User: What is the target, and where does the nanobody sit on it?

Target: MKKLLFTLLLIGGMSISAHAQSDKIKEKAAEKTEELNAQIIAGDASLALSDEQKEQLSAIYTEMLTAMKKVRKNDGDQEEMKEARKEYNKRIFGEILTKEQRKARRAGKDE

Starting nanobody: EVQLVESGGGVVQPGGSLRLSCAASGSISNANYLAWYRQAPGKQRELVALINKKGSTYSADSVKGRFTISRVNAKDTVYLQMNSLRPEDTALYYCYMRIRVGGITFSYWGQGTLVTVSS

Backbone model:
Amino acid sequence: MKKLLFTLLLIGGMSISAHAQSDKIKEKAAEKTEELNAQIIAGDASLALSDEQKEQLSAIYTEMLTAMKKVRKNDGDQEEMKEARKEYNKRIFGEILTKEQRKARRAGKDE
Amino acid sequence: EVQLVESGGGVVQPGGSLRLSCAASGSISNANYLAWYRQAPGKQRELVALINKKGSTYSADSVKGRFTISRVNAKDTVYLQMNSLRPEDTALYYCYMRIRVGGITFSYWGQGTLVTVSS
């Protein structure tokens, strides 16, 4: 009886905590997507992200932030964090952004 | 360290106009870009308008033709002229500056100014 109640409380508590963290990660992913778009726009306003690209980037950033949090939770070092980001950055800059958007982002970021 | 302070928010009827100001405590001349963002209740913060170092401007599709960003470097001030206001423009409006100094990038946010469009 008491063990079952404790188990249910633990499961319920974990679900609530996991849901709240997932919402925060999705918000941060949306913020990263908007920041990337602003950098592109600052270089060339005609190359703003499409709605489809924003959706794809938000999903990729959500996956990336989740992976990085897992590495940090497992006491991962700076090299493990860098490695966790690497494949996601390849997808973002190599598959989602066009060559023209990458060039515009660099100009808007650094100029 | 730079502070950004927005002003000019308030209550206005649909179809009305407001001009938001953002006073910077330091020089804005070398900012990579300056921008206005807004956040409506329960929504994600969104880019509204942007002006880059070269003076080129952008307005989001939702406000294109109605909102115009400008800057006066001599006053270290950024403006948002808001015309033909609609209820859906009701939001907290934030000034933002991105600047690169000595190879390090800094981002500064204002505290926000509230715009309410209501009859």
């Amino acid at each position: 009886m008491k063990k079952l109640l404790f188990t249910l409380l633990l499961i319920g508590g974990m679900s609530i905590s996991a849901h709240a963290q997932s919402d925060k990660i999705k918000e941060k992913a949306a913020e990263k997507t908007e920041e990337l778009n602003a950098q592109i726009i600052a270089g060339d306003a005609s190359l703003a992200l499409s709605d489809e690209q924003k959706e794809q980037l938000s999903a990729i950033y959500t996956e990336m932030l989740t992976a990085m949090k897992k590495v940090r939770k497992n006491d991962g070092d700076q090299e493990e964090m860098k490695e966790a980001r690497k494949e996601y950055n390849k997808r973002i800059f190599g598959e989602i952004l066009t060559k023209e958007q990458r060039k515009a982002r660099r100009a808007g970021k650094d100029e | 360290e730079v502070q950004l302070v927005e002003s000019g928010g308030g209550v206005v009827q649909p179809g009305g106009s407001l001009r938001l100001s953002c006073a910077a405590s330091g020089s804005i001349s070398n900012a990579n870009y300056l921008a206005w963002y807004r956040q409506a209740p329960g929504k994600q913060r969104e880019l509204v308008a942007l002006i880059n170092k070269k003076g080129s401007t952008y307005s989001a599709d939702s406000v294109k033709g109605r909102f115009t960003i400008s800057r006066v470097n001599a006053k270290d001030t950024v403006y948002l002229q808001m015309n033909s206001l609609r209820p859906e423009d009701t939001a907290l409006y934030y000034c933002y500056m991105r600047i690169r100094v000595g190879g390090i990038t800094f981002s500064y946010w204002g505290q926000g100014t509230l715009v309410t469009v209501s009859s």

Reply: The target is a DUF4890 domain-containing protein from Flavobacteriaceae, possibly just one domain of it. The site combines a helical face around E35, A38, I41 and A42, the following loop at A45, and the charged tail from K109 to E111. Both chains are numbered sequentially, without an antibody scheme. All structures and outcomes here come from computational prediction, with nothing measured in a lab.

User: With the starting nanobody as the reference, what does K53R do?

Reply: It is predicted to be tolerated, and the reference stays. In CDR2, lysine and arginine alike only graze the target's E111, so little changes.

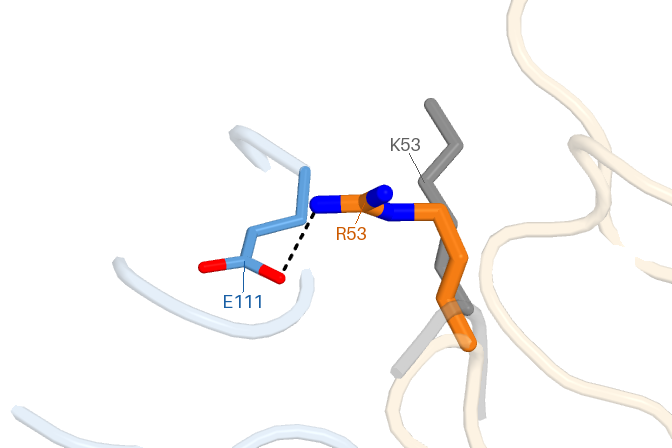
K53R beside target E111, with the old side chain gray, the new one orange and target residues blue. Only one of the repeated predictions is pictured each time, with dashes for its possible hydrogen bonds; the discussion ignores those that don't recur across predictions.

User: What about Y33A/Y58E?

Reply: This mutant is far less likely to bind, by the model, which cannot place it reliably. Y33 in CDR1 rests on target A38 and A42, and Y58 in CDR2 on I41 and A45. Losing both rings probably uncovers this nonpolar patch, though their effects cannot be separated.

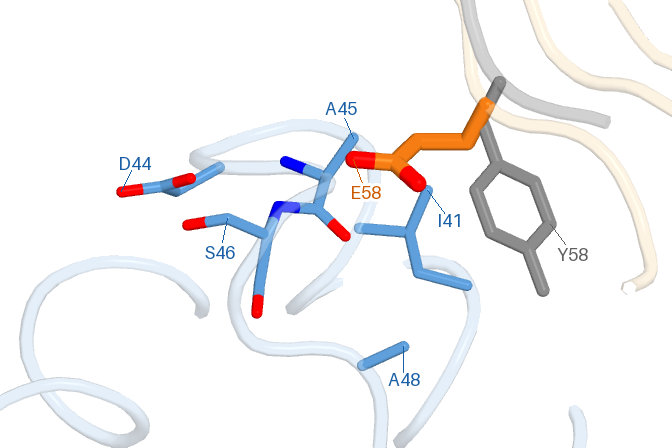
Y58E laid onto the reference pose, near target I41, D44, A45 and A48.

User: And N52I/Y58S?

Reply: The pair is predicted to be very damaging, with no dependable pose. Isoleucine cannot replace the hydrogen bond from N52 in CDR2 to the backbone of target A42, and serine covers much less than Y58. Either loss could be responsible.

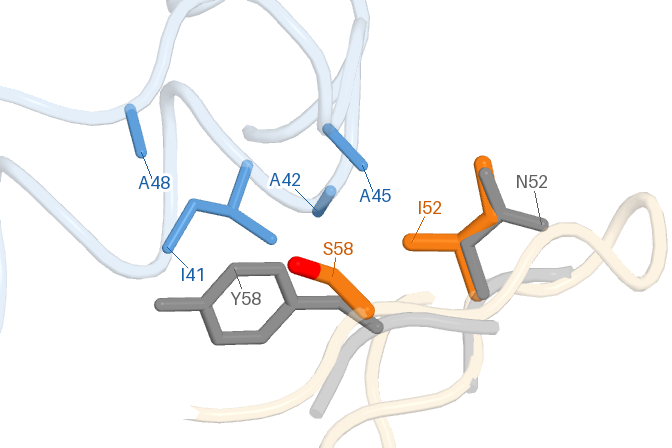
N52I/Y58S laid onto the reference pose, near target I41, A42, A45 and A48.

User: How does R98L fare?

Reply: It scores level with the reference and is not kept. This CDR3 position trades a salt bridge with target E35 for packing against K109, while binder Y33 and Q44 gain contact with target Q39 and A30, respectively. The new packing may offset the lost charge pair.

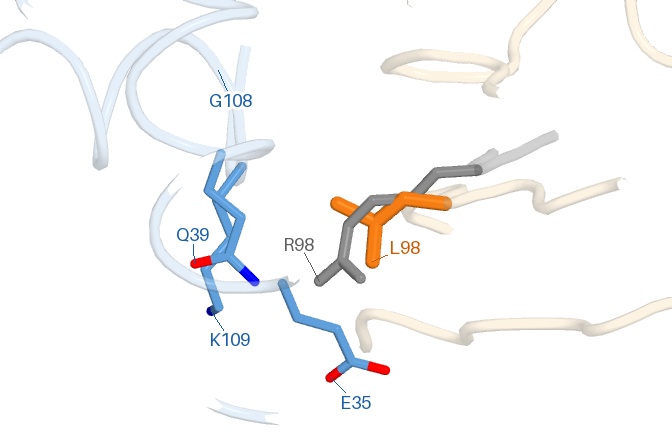
R98L among target E35, Q39, G108 and K109.

User: What happens with Y58H/R100K?

Reply: It is predicted to weaken binding. H58 still lies against target I41 and A45, K100 in CDR3 keeps the salt bridge to D110, and binder R98 adds contact with Q39. These contacts do not explain the drop.

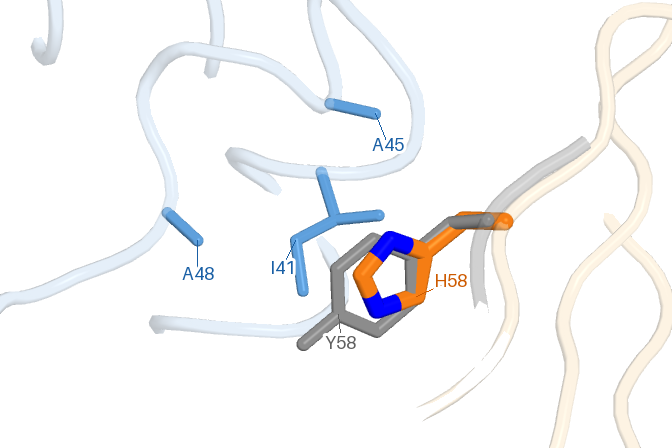
Y58H beside target I41, A45 and A48.

User: And S29A/Y96K?

Reply: This pair is predicted to be advantageous and becomes the reference. Y96 has no lasting target contact, whereas K96, at the base of CDR3, forms a salt bridge with target E35. Binder Y33 also gains a hydrogen bond to E35, and R98 packs against it. Position 29 in CDR1 stays clear of the target, so lysine is the likelier contributor, though it is not tested alone.

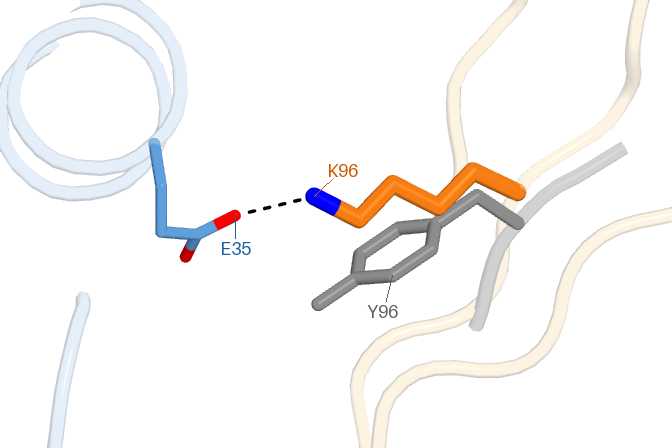
Y96K beside target E35.

User: What does N32W/Y58F do?

Reply: The predicted effect is neutral, so the reference stands. N32 in CDR1 only skims the target's tail here, while W32 lies against Q39, G108 and K109 and hydrogen-bonds to the G108 backbone. However, binder K53 loses a hydrogen bond to the E111 backbone, and R100 sits near the similarly charged K109. F58 retains the contacts with I41 and A45, suggesting that the tyrosine hydroxyl is dispensable.

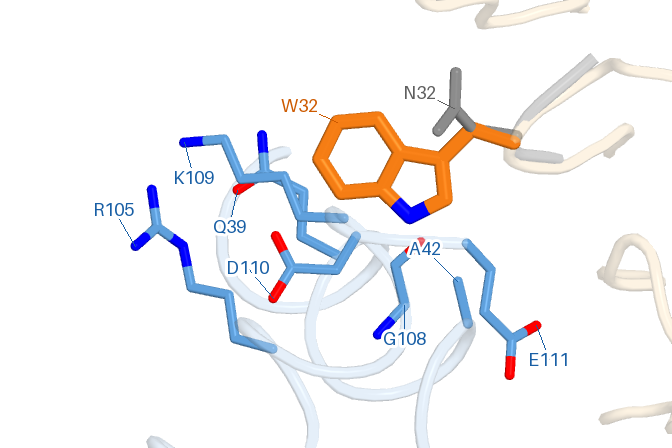
N32W near target Q39, G108, K109, D110 and E111.

User: How about Y58K/R98T?

Reply: It scores far below the reference, and its placement is uncertain. Lysine replaces the ring over target I41 and A45, while threonine gives up the salt bridge and packing with E35. Since R98L loses that bridge harmlessly, position 58 is the stronger suspect.

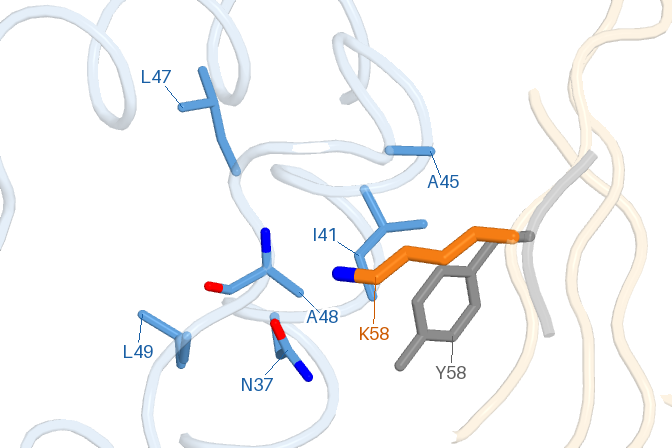
Y58K laid onto the reference pose, near target I41, A45 and A48.

User: And Y33H/L50F?

Reply: Predicted binding weakens sharply, and no reliable complex emerges. Y33 and the CDR2 residue L50 share target A38 and A42, with L50 also reaching I41 and Y33 bonding to E35. A shorter, more polar ring beside a bulkier one may spoil that fit.

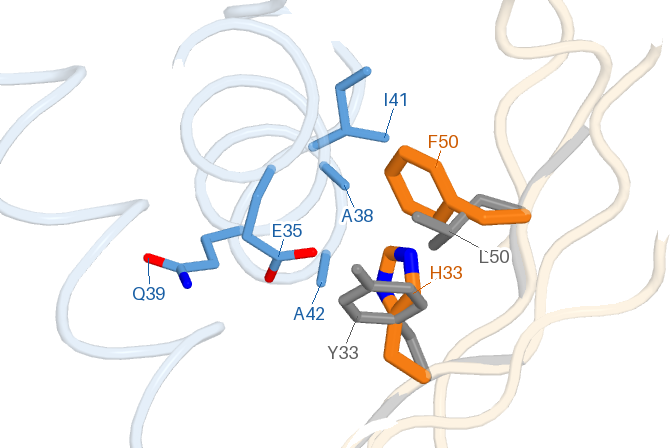
Y33H/L50F laid onto the reference pose, near target E35, A38, I41 and A42.

User: What comes of G55D/R98W?

Reply: The mutant is predicted to bind more tightly and takes over as the reference. W98 replaces arginine's salt bridge with a hydrogen bond to target E35 and lies against Q39 and K109. Binder R100 also packs against K109 despite their like charges, while Y33 and K96 lose their bonds to E35. Position 55 in CDR2 makes no stable contact either way. A broad ring spanning helix and tail could explain the gain, but the swaps are not separated.

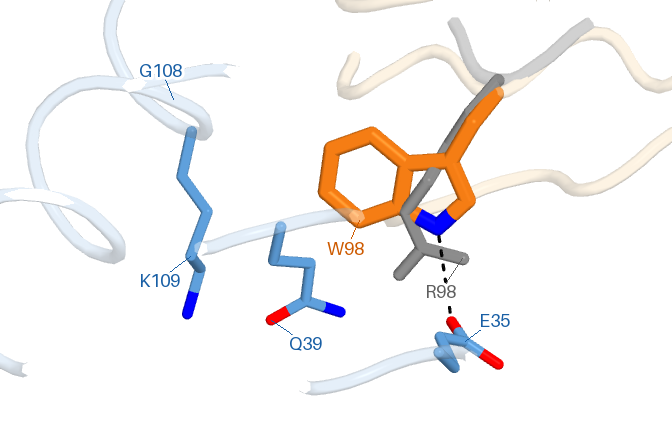
R98W among target E35, Q39, G108 and K109.

User: What about Y33M/S107D?

Reply: By the model, binding becomes much less likely, with no trustworthy pose. Flexible methionine replaces the ring on target A38 and A42. In CDR3, S107 just brushes target E35, which might repel an aspartate. Both swaps are plausible causes.

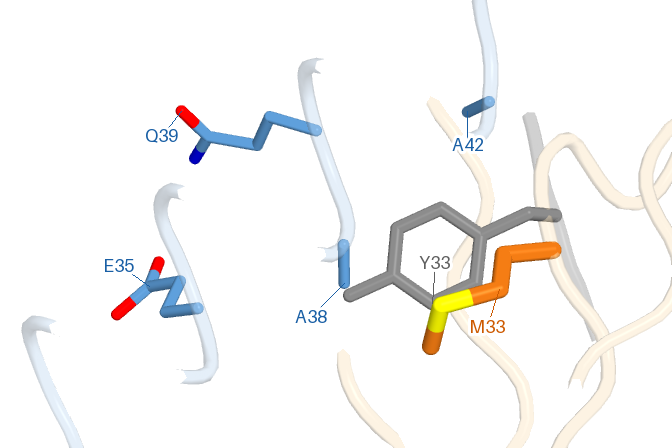
Y33M near target E35, A38, Q39 and A42.

User: And N32H/N52Y?

Reply: Together they are predicted to be severely damaging. N32 hydrogen-bonds to the backbone of target G108 and K109, and N52 to that of A42, whereas H32 and Y52 merely rest against E111 and A42. Binder L50, Y58 and W98 also lose some packing. New contacts, including a hydrogen bond from binder W109 to target E31, apparently fail to compensate.

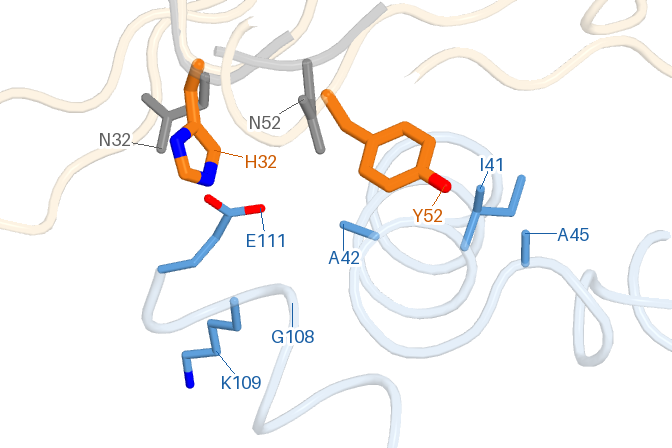
N32H/N52Y with the old binder laid onto the new pose, near target A42, G108, K109 and E111.

User: How does Y33W/K96G do?

Reply: It scores well below the reference, by a wide margin, and cannot be placed with confidence. Tryptophan may be too large for the space Y33 fills over target A38 and A42. K96 now hardly reaches E35, but glycine could loosen the base of CDR3.

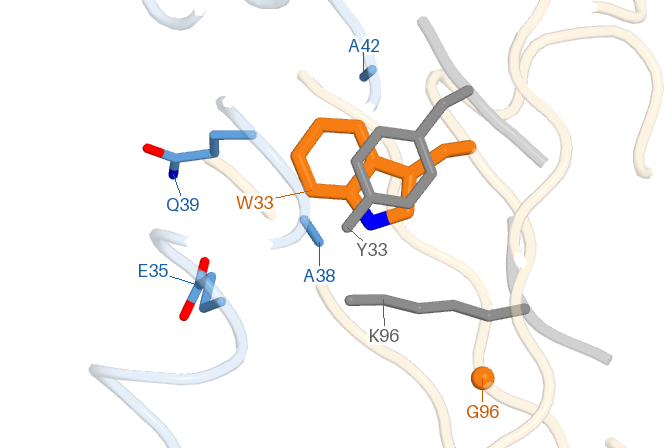
Y33W/K96G near target E35, A38, Q39 and A42.

User: What does S107T do?

Reply: It is predicted to strengthen binding and is carried into the reference. Serine's faint contact with target E35 disappears and threonine makes no lasting one, so contacts do not account for the gain. Its branched side chain might steady the CDR3 strand.

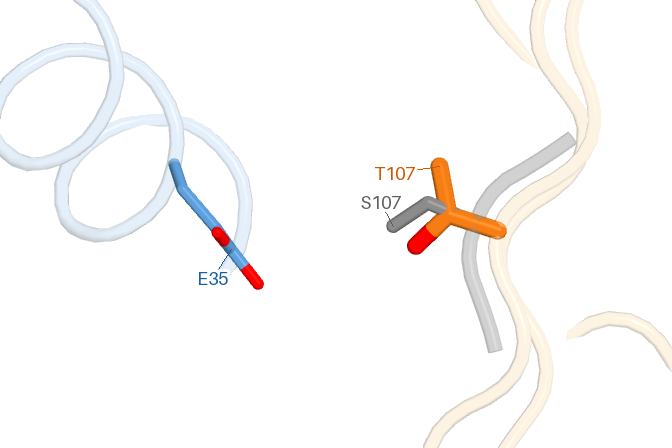
S107T near target E35.

User: And Y58K/G102A?

Reply: This mutant is predicted to bind far more weakly, in a different pose. Y58 covers target I41, A45 and A48, whereas K58 meets S46 and hydrogen-bonds to the A48 backbone. A102 in CDR3 lacks glycine's backbone hydrogen bond to E111. Both ends of the interface are disturbed, so the blame cannot be assigned.

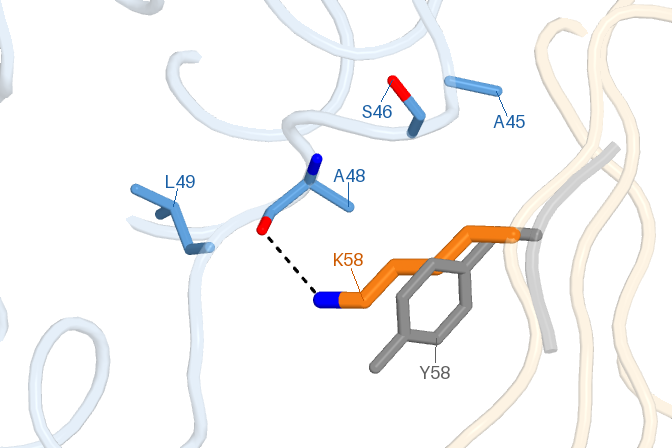
Y58K with the old binder laid onto the new pose, near target A45, S46, A48 and L49.

User: What about T57S?

Reply: The swap is predicted to be tolerated, leaving the reference unchanged. Both residues only brush target A45 from CDR2, so the lost methyl group seems unimportant.

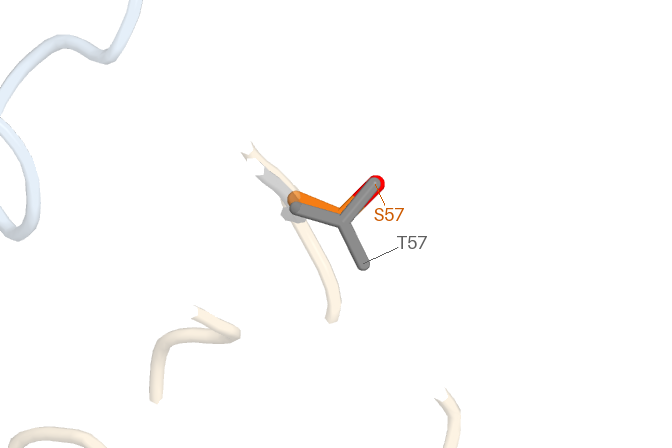
T57S, with no target residue close enough to be drawn.

User: And R100K alone?

Reply: It scores below the reference. R100 lies against target K109 and E111, while K100 instead forms a salt bridge with D110. Binder K53 and K54 gain contacts with E111, but N32 and G102 lose hydrogen bonds to the tail, and Y58 loses A48. Arginine's flat end may hold the tail better, which would also fit the Y58H/R100K result.

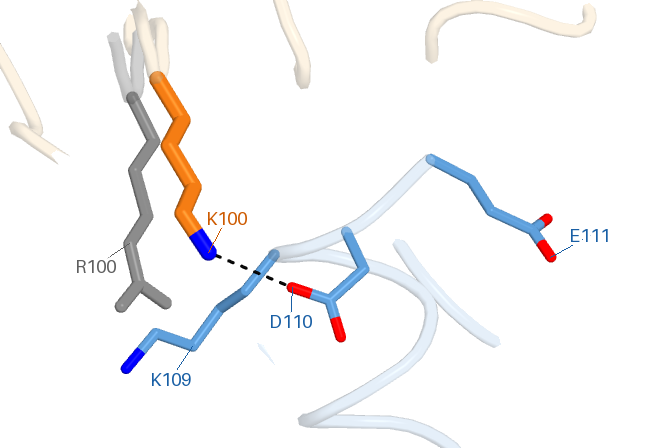
R100K among target K109, D110 and E111.

User: Which design is best overall, and what does this target want?

Reply: The best carries S29A/G55D/Y96K/R98W/S107T and scores far above the start, with a confidently predicted interface.

Final nanobody: EVQLVESGGGVVQPGGSLRLSCAASGSIANANYLAWYRQAPGKQRELVALINKKDSTYSADSVKGRFTISRVNAKDTVYLQMNSLRPEDTALYYCKMWIRVGGITFTYWGQGTLVTVSS

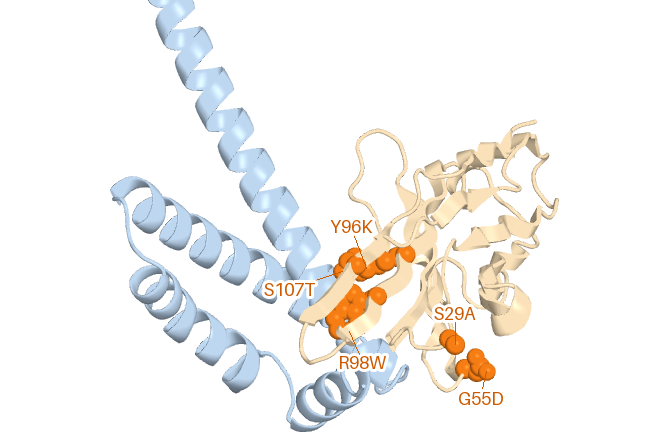
The final complex, with the target pale blue, the binder pale orange and side chains that differ from the start as orange spheres.

The predictions favor close nonpolar cover of target A38, I41, A42, A45 and A48 by binder Y33, L50 and Y58, with phenylalanine apparently acceptable at 58. They favor small polar side chains that bond to the target's backbone: N52 at A42, and N32 at G108 to D110, although tryptophan at 32 is tolerated alongside Y58F.

Elsewhere in the best design, W98 spans target E35, Q39 and K109, framework Y37 hydrogen-bonds to E34, and the backbones of G102 and G103 hold E111. Arginine is preferred to lysine at 100, and threonine to serine at 107.

The predictions argue against replacing Y33 or N52, or putting a small or charged residue at 58, though all that evidence comes from paired swaps. They also caution against trading packing and backbone hydrogen bonds for extra salt bridges.